# Designing a nanobody against a Pseudomonas PII-like signaling protein

This site asks a binder to handle mixed chemistry. Polar loops lie beside helical surface where acidic, basic and hydrophobic side chains sit close together, so a group that suits one neighbor may clash with the next. The target is a PII-like signaling protein from Pseudomonas, possibly a single domain of it, and the binder is a nanobody. All structures and outcomes here are computed predictions, untested by experiment.

Target sequence: MNGFQLTFFTEQSTNYQHLPLGEWLVDFAKRQGVLGATLVSGTEGLDHLGHLHTAHFLSGADHPVTVTISTDEIGCDRLLEALAKESFSLSHIKLPIEYGRVGQAKN

Starting nanobody: QVQLAESGGGLVQPGGSLRLSCSASGGDIDDYSVGWYRQAPGKQRELVASIGPPGSDLTNYADSVKGRFTISRDNVEKRVYLEMNNLKPEDTAVYYCNAARGKDEYWGQGTQVTVSS

A model of the two together, with the target as the first chain:
């Protein structure tokens, strides 16, 4: 099955409509009925014994946050049109995907 | 045309409880995120608690009220509540609700909460 993966870029400290924007995006995606959504916070690179690669940003509470949303073909346009009505501006990446299920429950 | 109204404010002793209510006339606040703000004299307005629209599980609280205040939504009555427990003199302020959806935003007129012995 064909669809799209959308990735949005924001920051931990950014709020929208009284709520953290990353969490708001996952919640919005849930209300739109997408295939799935994931919020990831922080930028990391690490070795086994503790050298953490961090972004060149200032240390503190304002770490990068990404939200990845998977949609079917029609759902992507619908989601972007719905987000266009909101009063923010977010960078995003749109990737074509093929999605499916693996494994089978025997009932 | 949406107009918000807060209710449930008043005078209460320290350690007491109040429940604020936010409702709308000329429409409803279904589909809106709702935040409760407060402003004490001489201070900036601050966010106290927020809740996403119906169908959302998302809530947020200021650190100063966590564990004492609870925001909730009644989808039948189309109201948003702020339950305030273990009130302290520092909670004295005018409390405002704000409803937001997309580019639409509405403020109530405010309700006074006074915590004093």
């Amino acid at each position: 099955m064909n669809g799209f993966q959308l990735t949005f870029f924001t920051e931990q400290s950014t709020n929208y409509q009284h709520l953290p924007l990353g969490e708001w995006l996952v919640d919005f995606a849930k209300r739109q009925g997408v295939l799935g959504a994931t919020l990831v916070s922080g930028t990391e690179g690490l070795d086994h014994l503790g050298h953490l690669h961090t972004a060149h940003f200032l240390s503190g509470a304002d770490h990068p946050v990404t939200v990845t949303i998977s949609t079917d073909e029609i759902g992507c346009d619908r989601l972007l049109e719905a987000l266009a009505k909101e009063s923010f501006s977010l960078s995003h990446i749109k990737l074509p995907i093929e999605y499916g299920r693996v494994g089978q429950a025997k009932n | 045309q949406v107009q918000l109204a807060e209710s449930g404010g008043g005078l209460v002793q320290p350690g007491g409880s109040l429940r604020l209510s936010c409702s709308a006339s000329g429409g409803d606040i279904d589909d809106y995120s709702v935040g409760w703000y407060r402003q004490a004299p001489g201070k900036q307005r601050e966010l106290v608690a927020s809740i996403g629209p119906p169908g959302s599980d998302l809530t947020n609280y200021a650190d100063s009220v966590k564990g004492r205040f609870t925001i909730s939504r009644d989808n039948v009555e189309k109201r948003v509540y702020l339950e305030m427990n273990n009130l302290k003199p520092e909670d004295t302020a005018v409390y405002y609700c704000n409803a937001a959806r997309g580019k639409d935003e509405y403020w109530g007129q405010g309700t006074q909460v006074t915590v004093s012995s």

Numbering runs sequentially along each chain, without an antibody scheme. Every swap is in the binder and is made on the running best, initially the starting nanobody, which the model cannot place on the target with confidence.

## Trial 1: S to V at position 33

The swap replaces a CDR1 hydroxyl, with no assignable contacts yet, by a branched hydrophobic group. Predicted affinity falls, and S33 stays. The variant also lacks a reliable placement, so contacts offer no explanation.

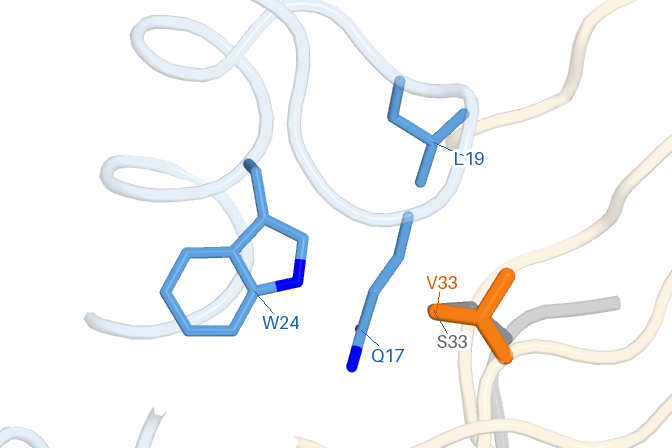
S to V at position 33 near target Q17, L19 and W24, with the old side chain gray, the new one orange and target residues blue. Each close-up shows one of several predicted models, with close polar atoms joined by dashes; a bond that most other predictions lack is treated as absent in the text.

## Trial 2: S to L at position 56

Leucine adds bulk in CDR2, where S56 has no established partner. The variant is a poorer predicted binder and is dropped. Its position on the target remains uncertain, as does the cause.

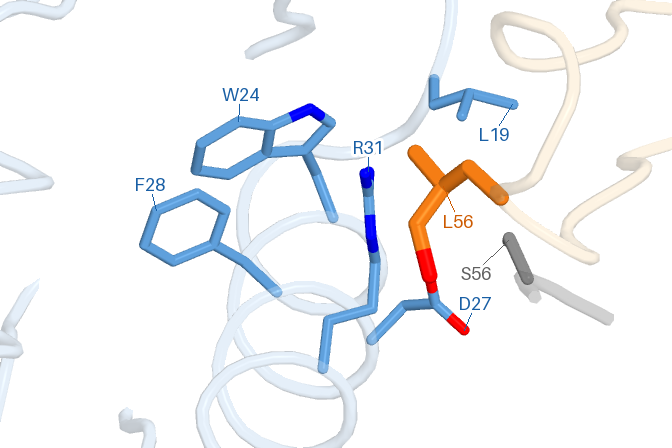
S to L at position 56, with target W24, D27 and R31.

## Trial 3: A to H at position 100, R to H at position 101

Histidines replace two CDR3 residues whose contacts are still undefined. The predicted effect is negative, and neither is kept. No dependable complex emerges to show which swap matters.

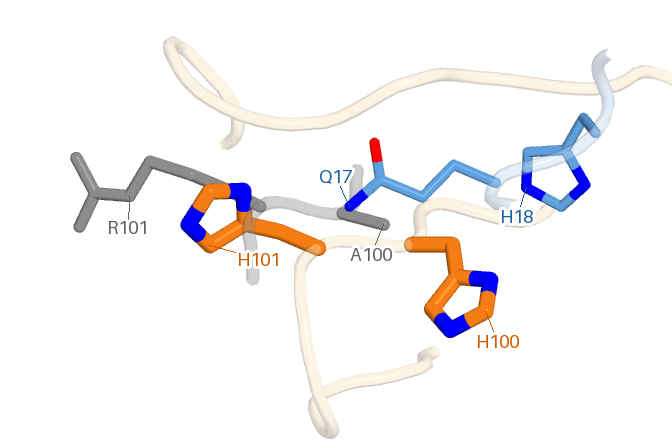
A to H at position 100 and R to H at position 101, with target Q17 and H18.

## Trial 4: N to S at position 98

This swap shortens a polar CDR3 side chain that has no known partner. Predicted binding is stronger, and the variant becomes the running best. The nanobody now docks credibly, with S98 resting against target H18 and hydrogen bonding to it, including through the backbone. Serine probably lets the histidine approach more closely than asparagine does.

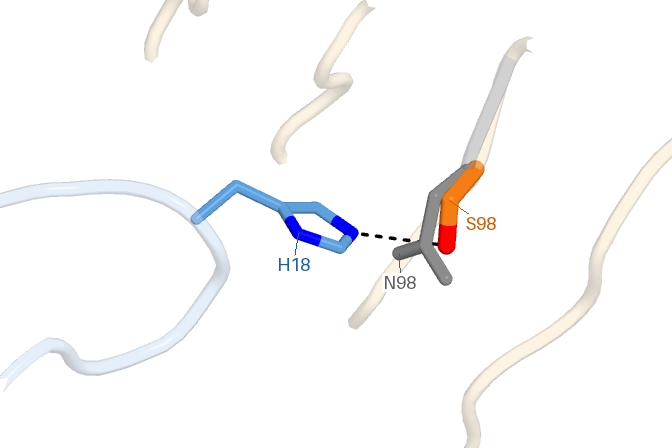
N to S at position 98 beside target H18, with the old binder laid onto the new pose.

## Trial 5: G to D at position 35, G to P at position 102

In CDR1, G35 grazes target H18, while in CDR3 the backbone of G102 hydrogen bonds to target S87. Predicted affinity falls sharply, and both glycines stay. The docking becomes unreliable. Aspartate may crowd the histidine, or proline may distort CDR3, but the trial cannot separate these effects.

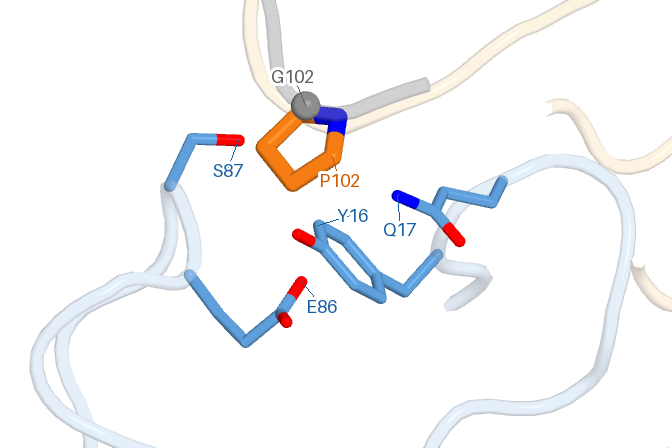
G to P at position 102, overlaid on the earlier pose, with target Y16, Q17, E86 and S87.

## Trial 6: S to N at position 33

S33 now lies against target Q17 and hydrogen bonds to its backbone. With asparagine, predicted affinity is essentially unchanged, so the running best keeps serine. N33 bonds to Q17 and reaches target L19. Elsewhere, binder G102 gains a backbone bond to Q17 while binder K103 leaves target S87, and these changes may cancel.

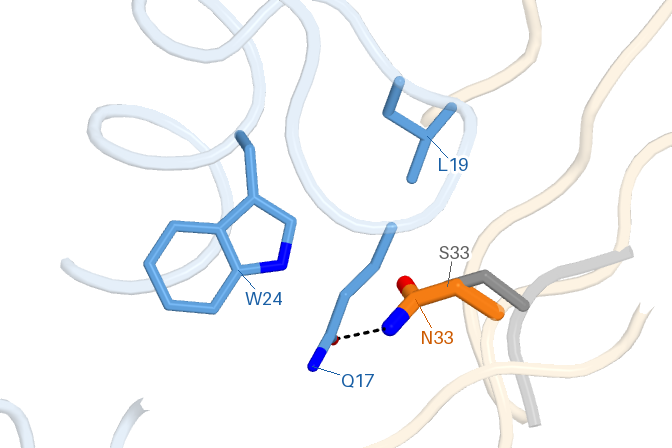
S to N at position 33, with target Q17, L19 and W24.

## Trial 7: D to Y at position 57, G to Y at position 102

In CDR2, D57 forms a salt bridge with target K30 and a backbone hydrogen bond to target D27. G102 has its backbone bond to target S87. The double tyrosine variant is superior by the score and is carried forward.

Both backbone bonds survive. Y57 lies against target D27 and K30, and Y102 against target K85 and E86. The rings plausibly cover the aliphatic stems of these charged residues, outweighing the lost salt bridge, though neither swap can take the credit alone.

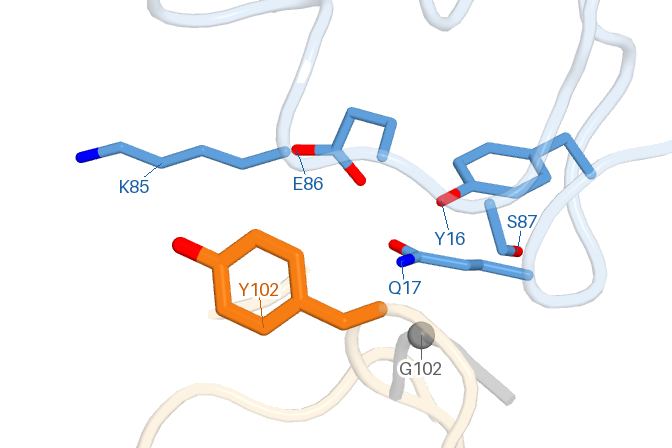
G to Y at position 102, with target Q17, K85, E86 and S87.

## Trial 8: S to D at position 98

Aspartate brings a negative charge to the spot where S98 touches and hydrogen bonds to target H18. Predicted binding is weaker, and serine stays. D98 still bonds to the histidine, but the backbone bond disappears. Like the original asparagine, it may be too large for the closest fit.

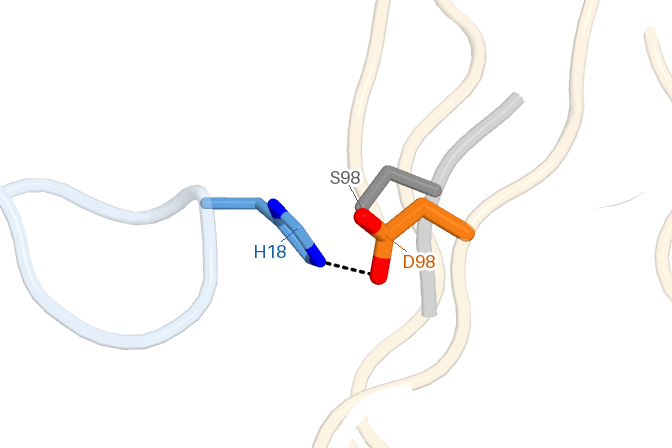
S to D at position 98, with target H18.

## Trial 9: S to T at position 33, Y to R at position 102

S33 rests on target Q17, while Y102 covers target K85 and E86 and bonds to S87 through its backbone. The pair of swaps gives a much poorer predicted binder and is discarded. No trustworthy pose remains. Threonine branches like the earlier valine, and arginine puts positive charge near K85, so either could be responsible.

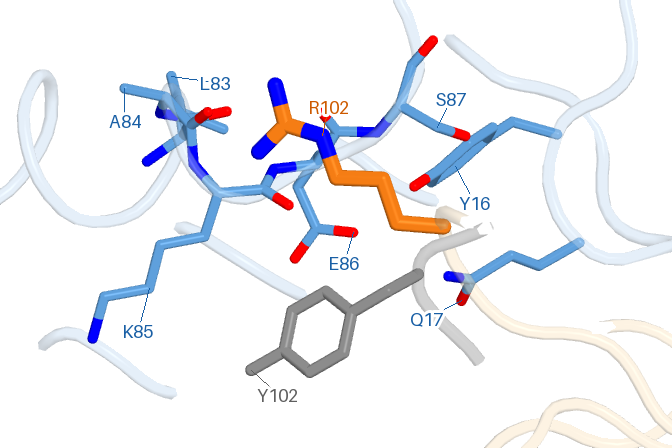
Y to R at position 102, overlaid on the earlier pose, with target K85, E86 and S87.

## Trial 10: G to N at position 35, Y to R at position 57

G35 only brushes target H18, whereas Y57 lies along target D27 and K30. Predicted affinity falls, leaving the running best as it is.

R57 keeps the backbone bond to D27 but loses the ring's packing, and N35 makes only glancing contact with target Q17 and H18. Binder S33 and S50 lose their hold on that loop, while binder L47, L58 and N60 gain contacts. The interface appears to shift, perhaps from crowding at position 35 or repulsion between R57 and K30.

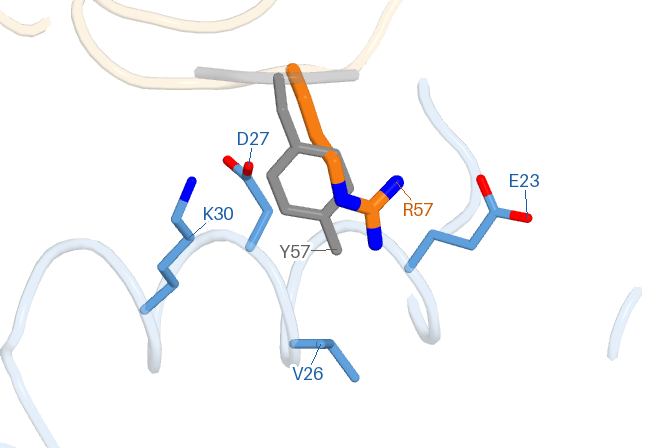
Y to R at position 57, with target E23, V26, D27 and K30.

## Trial 11: G to P at position 55

Proline stiffens CDR2 at a glycine that skims target R31. The predicted effect is strongly negative, and G55 is retained. P55 touches R31 just as lightly, but binder Y57 loses contact with target K30. The loop may need a backbone shape that proline cannot adopt.

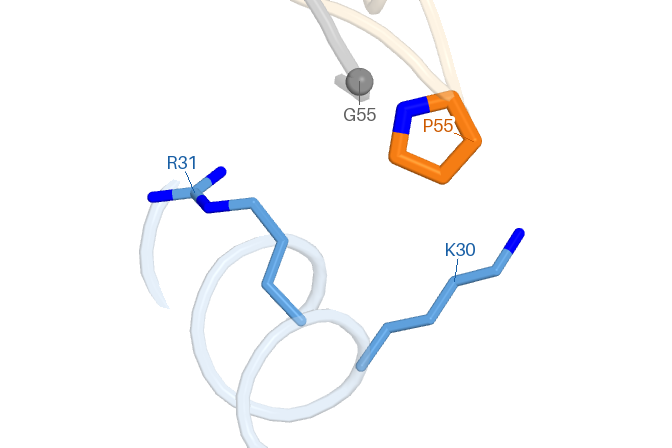
G to P at position 55, with target K30 and R31.

## Trial 12: G to R at position 35

A long, positive side chain replaces the glycine at the edge of target H18. Predicted binding is far weaker, so the swap is dropped. The model can no longer settle on a complex, which suggests too little room here for arginine.

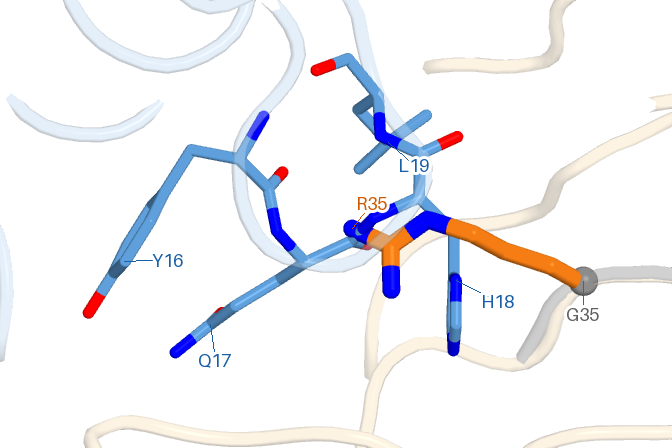
G to R at position 35, overlaid on the earlier pose, with target Q17, H18 and L19.

## Trial 13: S to G at position 56

The swap removes the side chain of S56, which hydrogen bonds to target D27. Predicted affinity rises, making this the new running best.

G56 itself only skirts target D27, K30 and R31, but its neighbors engage. Binder G55 gains a backbone bond to K30, L58 gains one to D27, and Y57 reaches target V26. Glycine probably lets CDR2 settle closer to the helix, consistent with the earlier result for bulky leucine.

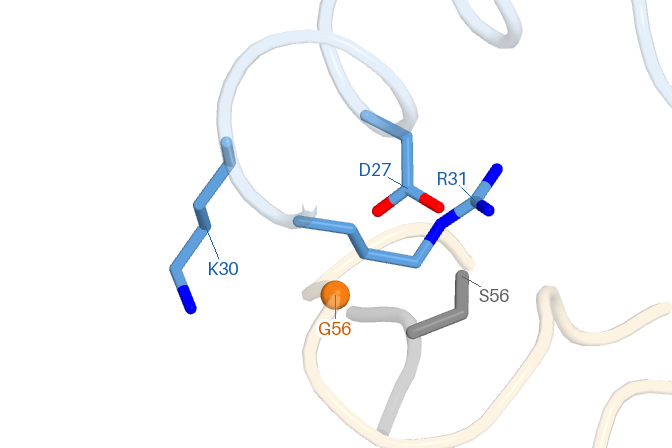
S to G at position 56, with target D27, K30 and R31.

## Trial 14: S to Q at position 50

S50, in CDR2, hydrogen bonds to the backbone of target H18 and nestles against H18 and L19. The glutamine variant is markedly inferior by the score and is set aside. It has no dependable pose, probably because the longer side chain overshoots a bond that serine makes at short range.

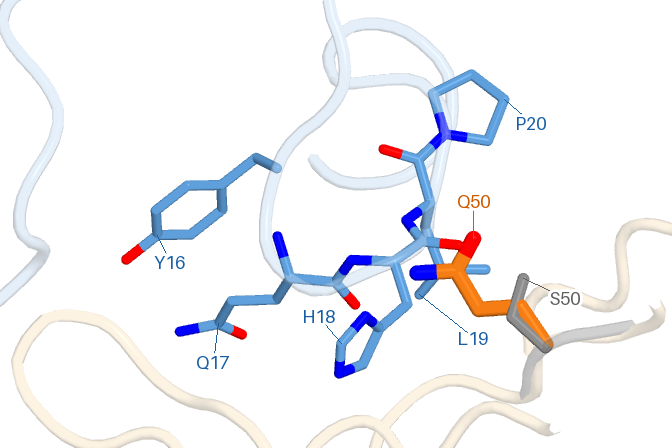
S to Q at position 50, overlaid on the earlier pose, with target H18, L19 and P20.

## Trial 15: G to L at position 52

Leucine adds a hydrophobic side chain where CDR2 passes lightly over target L19 and D27. Predicted affinity drops steeply, and glycine stays. The placement becomes uncertain, suggesting that this light contact reflects a tight gap with little space to fill.

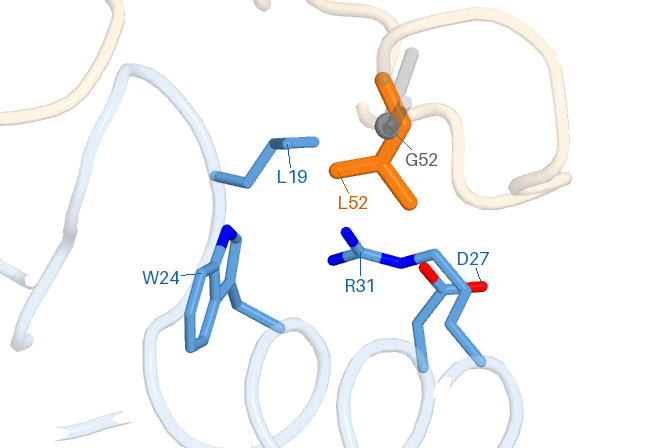
G to L at position 52, with target L19, W24, D27 and R31.

## Trial 16: D to N at position 30, D to E at 31, S to N at 33, P to A at 54

Binder D30 and D31 have no lasting target contact, S33 touches and bonds to target Q17, and P54 grazes target R31. Together the four swaps give a better predicted binder, and all are carried forward.

N33 bonds to target Q17 and W24 and touches L19, while binder L58 gains contact with W24. N30 and E31 remain unengaged, and A54 still only grazes R31. The bridge from Q17 to W24 is a plausible contributor, but asparagine alone was neutral in an earlier background, so the gain belongs to the set.

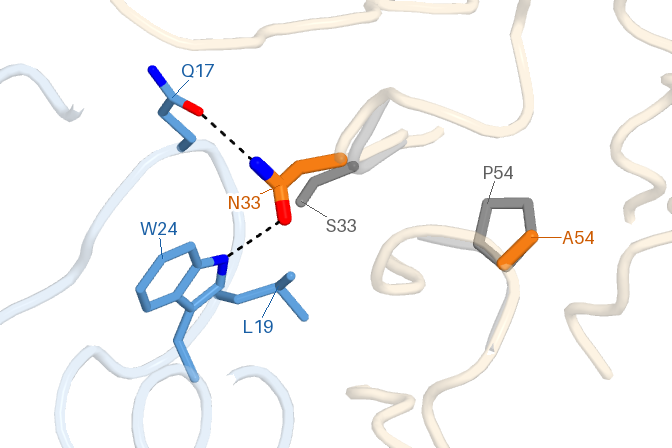
S to N at position 33 and P to A at position 54, with target Q17, L19 and W24.

## Trial 17: N to S at position 33, Y to D at 57, R to L at 101, Y to S at 102

N33 links target Q17, L19 and W24, and Y57 covers target V26, D27 and K30. R101 brushes target Q17, while Y102 lies on target K85 and E86 with backbone bonds to Q17 and S87. Predicted binding is much weaker, and none of the swaps is kept.

S33 retains only Q17. D57 restores the K30 salt bridge but sits near the like charge of D27, and binder G55 loses its bond to K30. L101 and S102 make only faint contacts. The loss probably reflects several weakened patches at once.

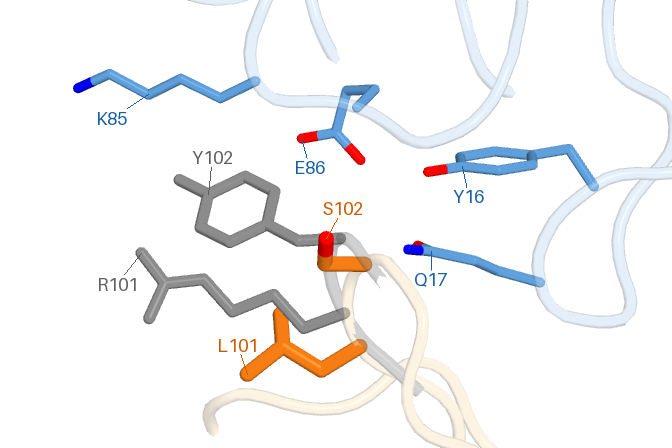
Y to S at position 102 and R to L at position 101, with target Y16, Q17, K85 and E86.

## Trial 18: G to Y at position 35

An aromatic ring replaces the glycine bordering target H18. The predicted effect is large and negative, so G35 remains, and the variant cannot be docked reliably. Every variant with a side chain here has fared worse, whatever its charge, which points to limited space.

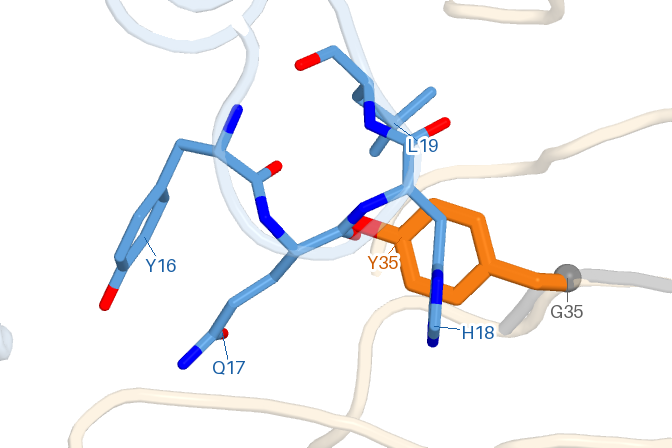
G to Y at position 35, overlaid on the earlier pose, with target Q17, H18 and L19.

## Trial 19: P to W at position 53, E to H at position 105

In CDR2, P53 rests against target R31, and in CDR3, E105 just reaches target H18. Predicted affinity falls a long way, and both swaps are rejected.

W53 keeps the R31 contact and adds a hydrogen bond to target D27, while H105 has no stable partner. However, binder N33 loses its bond to target W24, S50 its contact with L19, and G55 its bond to K30. Tryptophan may wedge the surfaces apart, although its effect is not isolated.

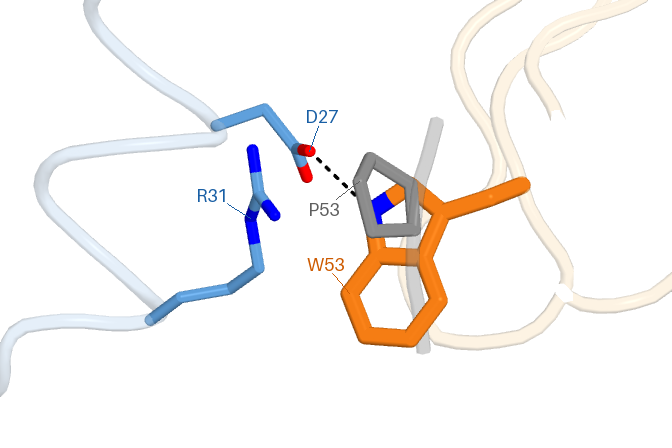
P to W at position 53, with target D27 and R31.

## What this target wants from a binder

The best design overall comes from trial 16 and combines the swaps of trials 4, 7, 13 and 16. It is a far better predicted binder than the start, with a confidently modelled interface.

Final nanobody: QVQLAESGGGLVQPGGSLRLSCSASGGDINEYNVGWYRQAPGKQRELVASIGPAGGYLTNYADSVKGRFTISRDNVEKRVYLEMNNLKPEDTAVYYCSAARYKDEYWGQGTQVTVSS

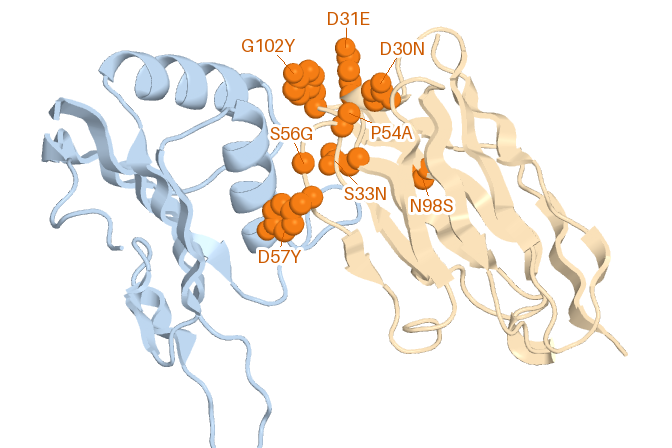
The final complex, with the target pale blue, the binder pale orange and side chains that differ from the start as orange spheres.

At the target loop from Q17 to P20, the predictions favor compact, neutral hydrogen bonding groups. Binder S50 and S98 hold target H18, joined by framework Y37, and binder N33 links target Q17 to W24. Binder A100 rests against Q17, and framework N60 against target P20.

Along the target helix, they favor close backbone approach and broad side chain contact. Binder G55 bonds to target K30, and the backbones of Y57 and L58 bond to target D27. Y57 covers target V26, D27 and K30, L58 lies across L19, E23 and W24, and P53 meets R31. In CDR3, Y102 covers target K85 and E86 while its backbone bonds to Q17 and S87. The support for both tyrosines comes from combined swaps.

The predictions favor keeping glycine at binder positions 35, 52, 55 and 56, and disfavor larger side chains at 50 and 98. Variants that trade the tyrosines for charged residues also fare worse. An extra hydrogen bond or salt bridge appears to be worth little here if it costs the close fit of the surrounding loops.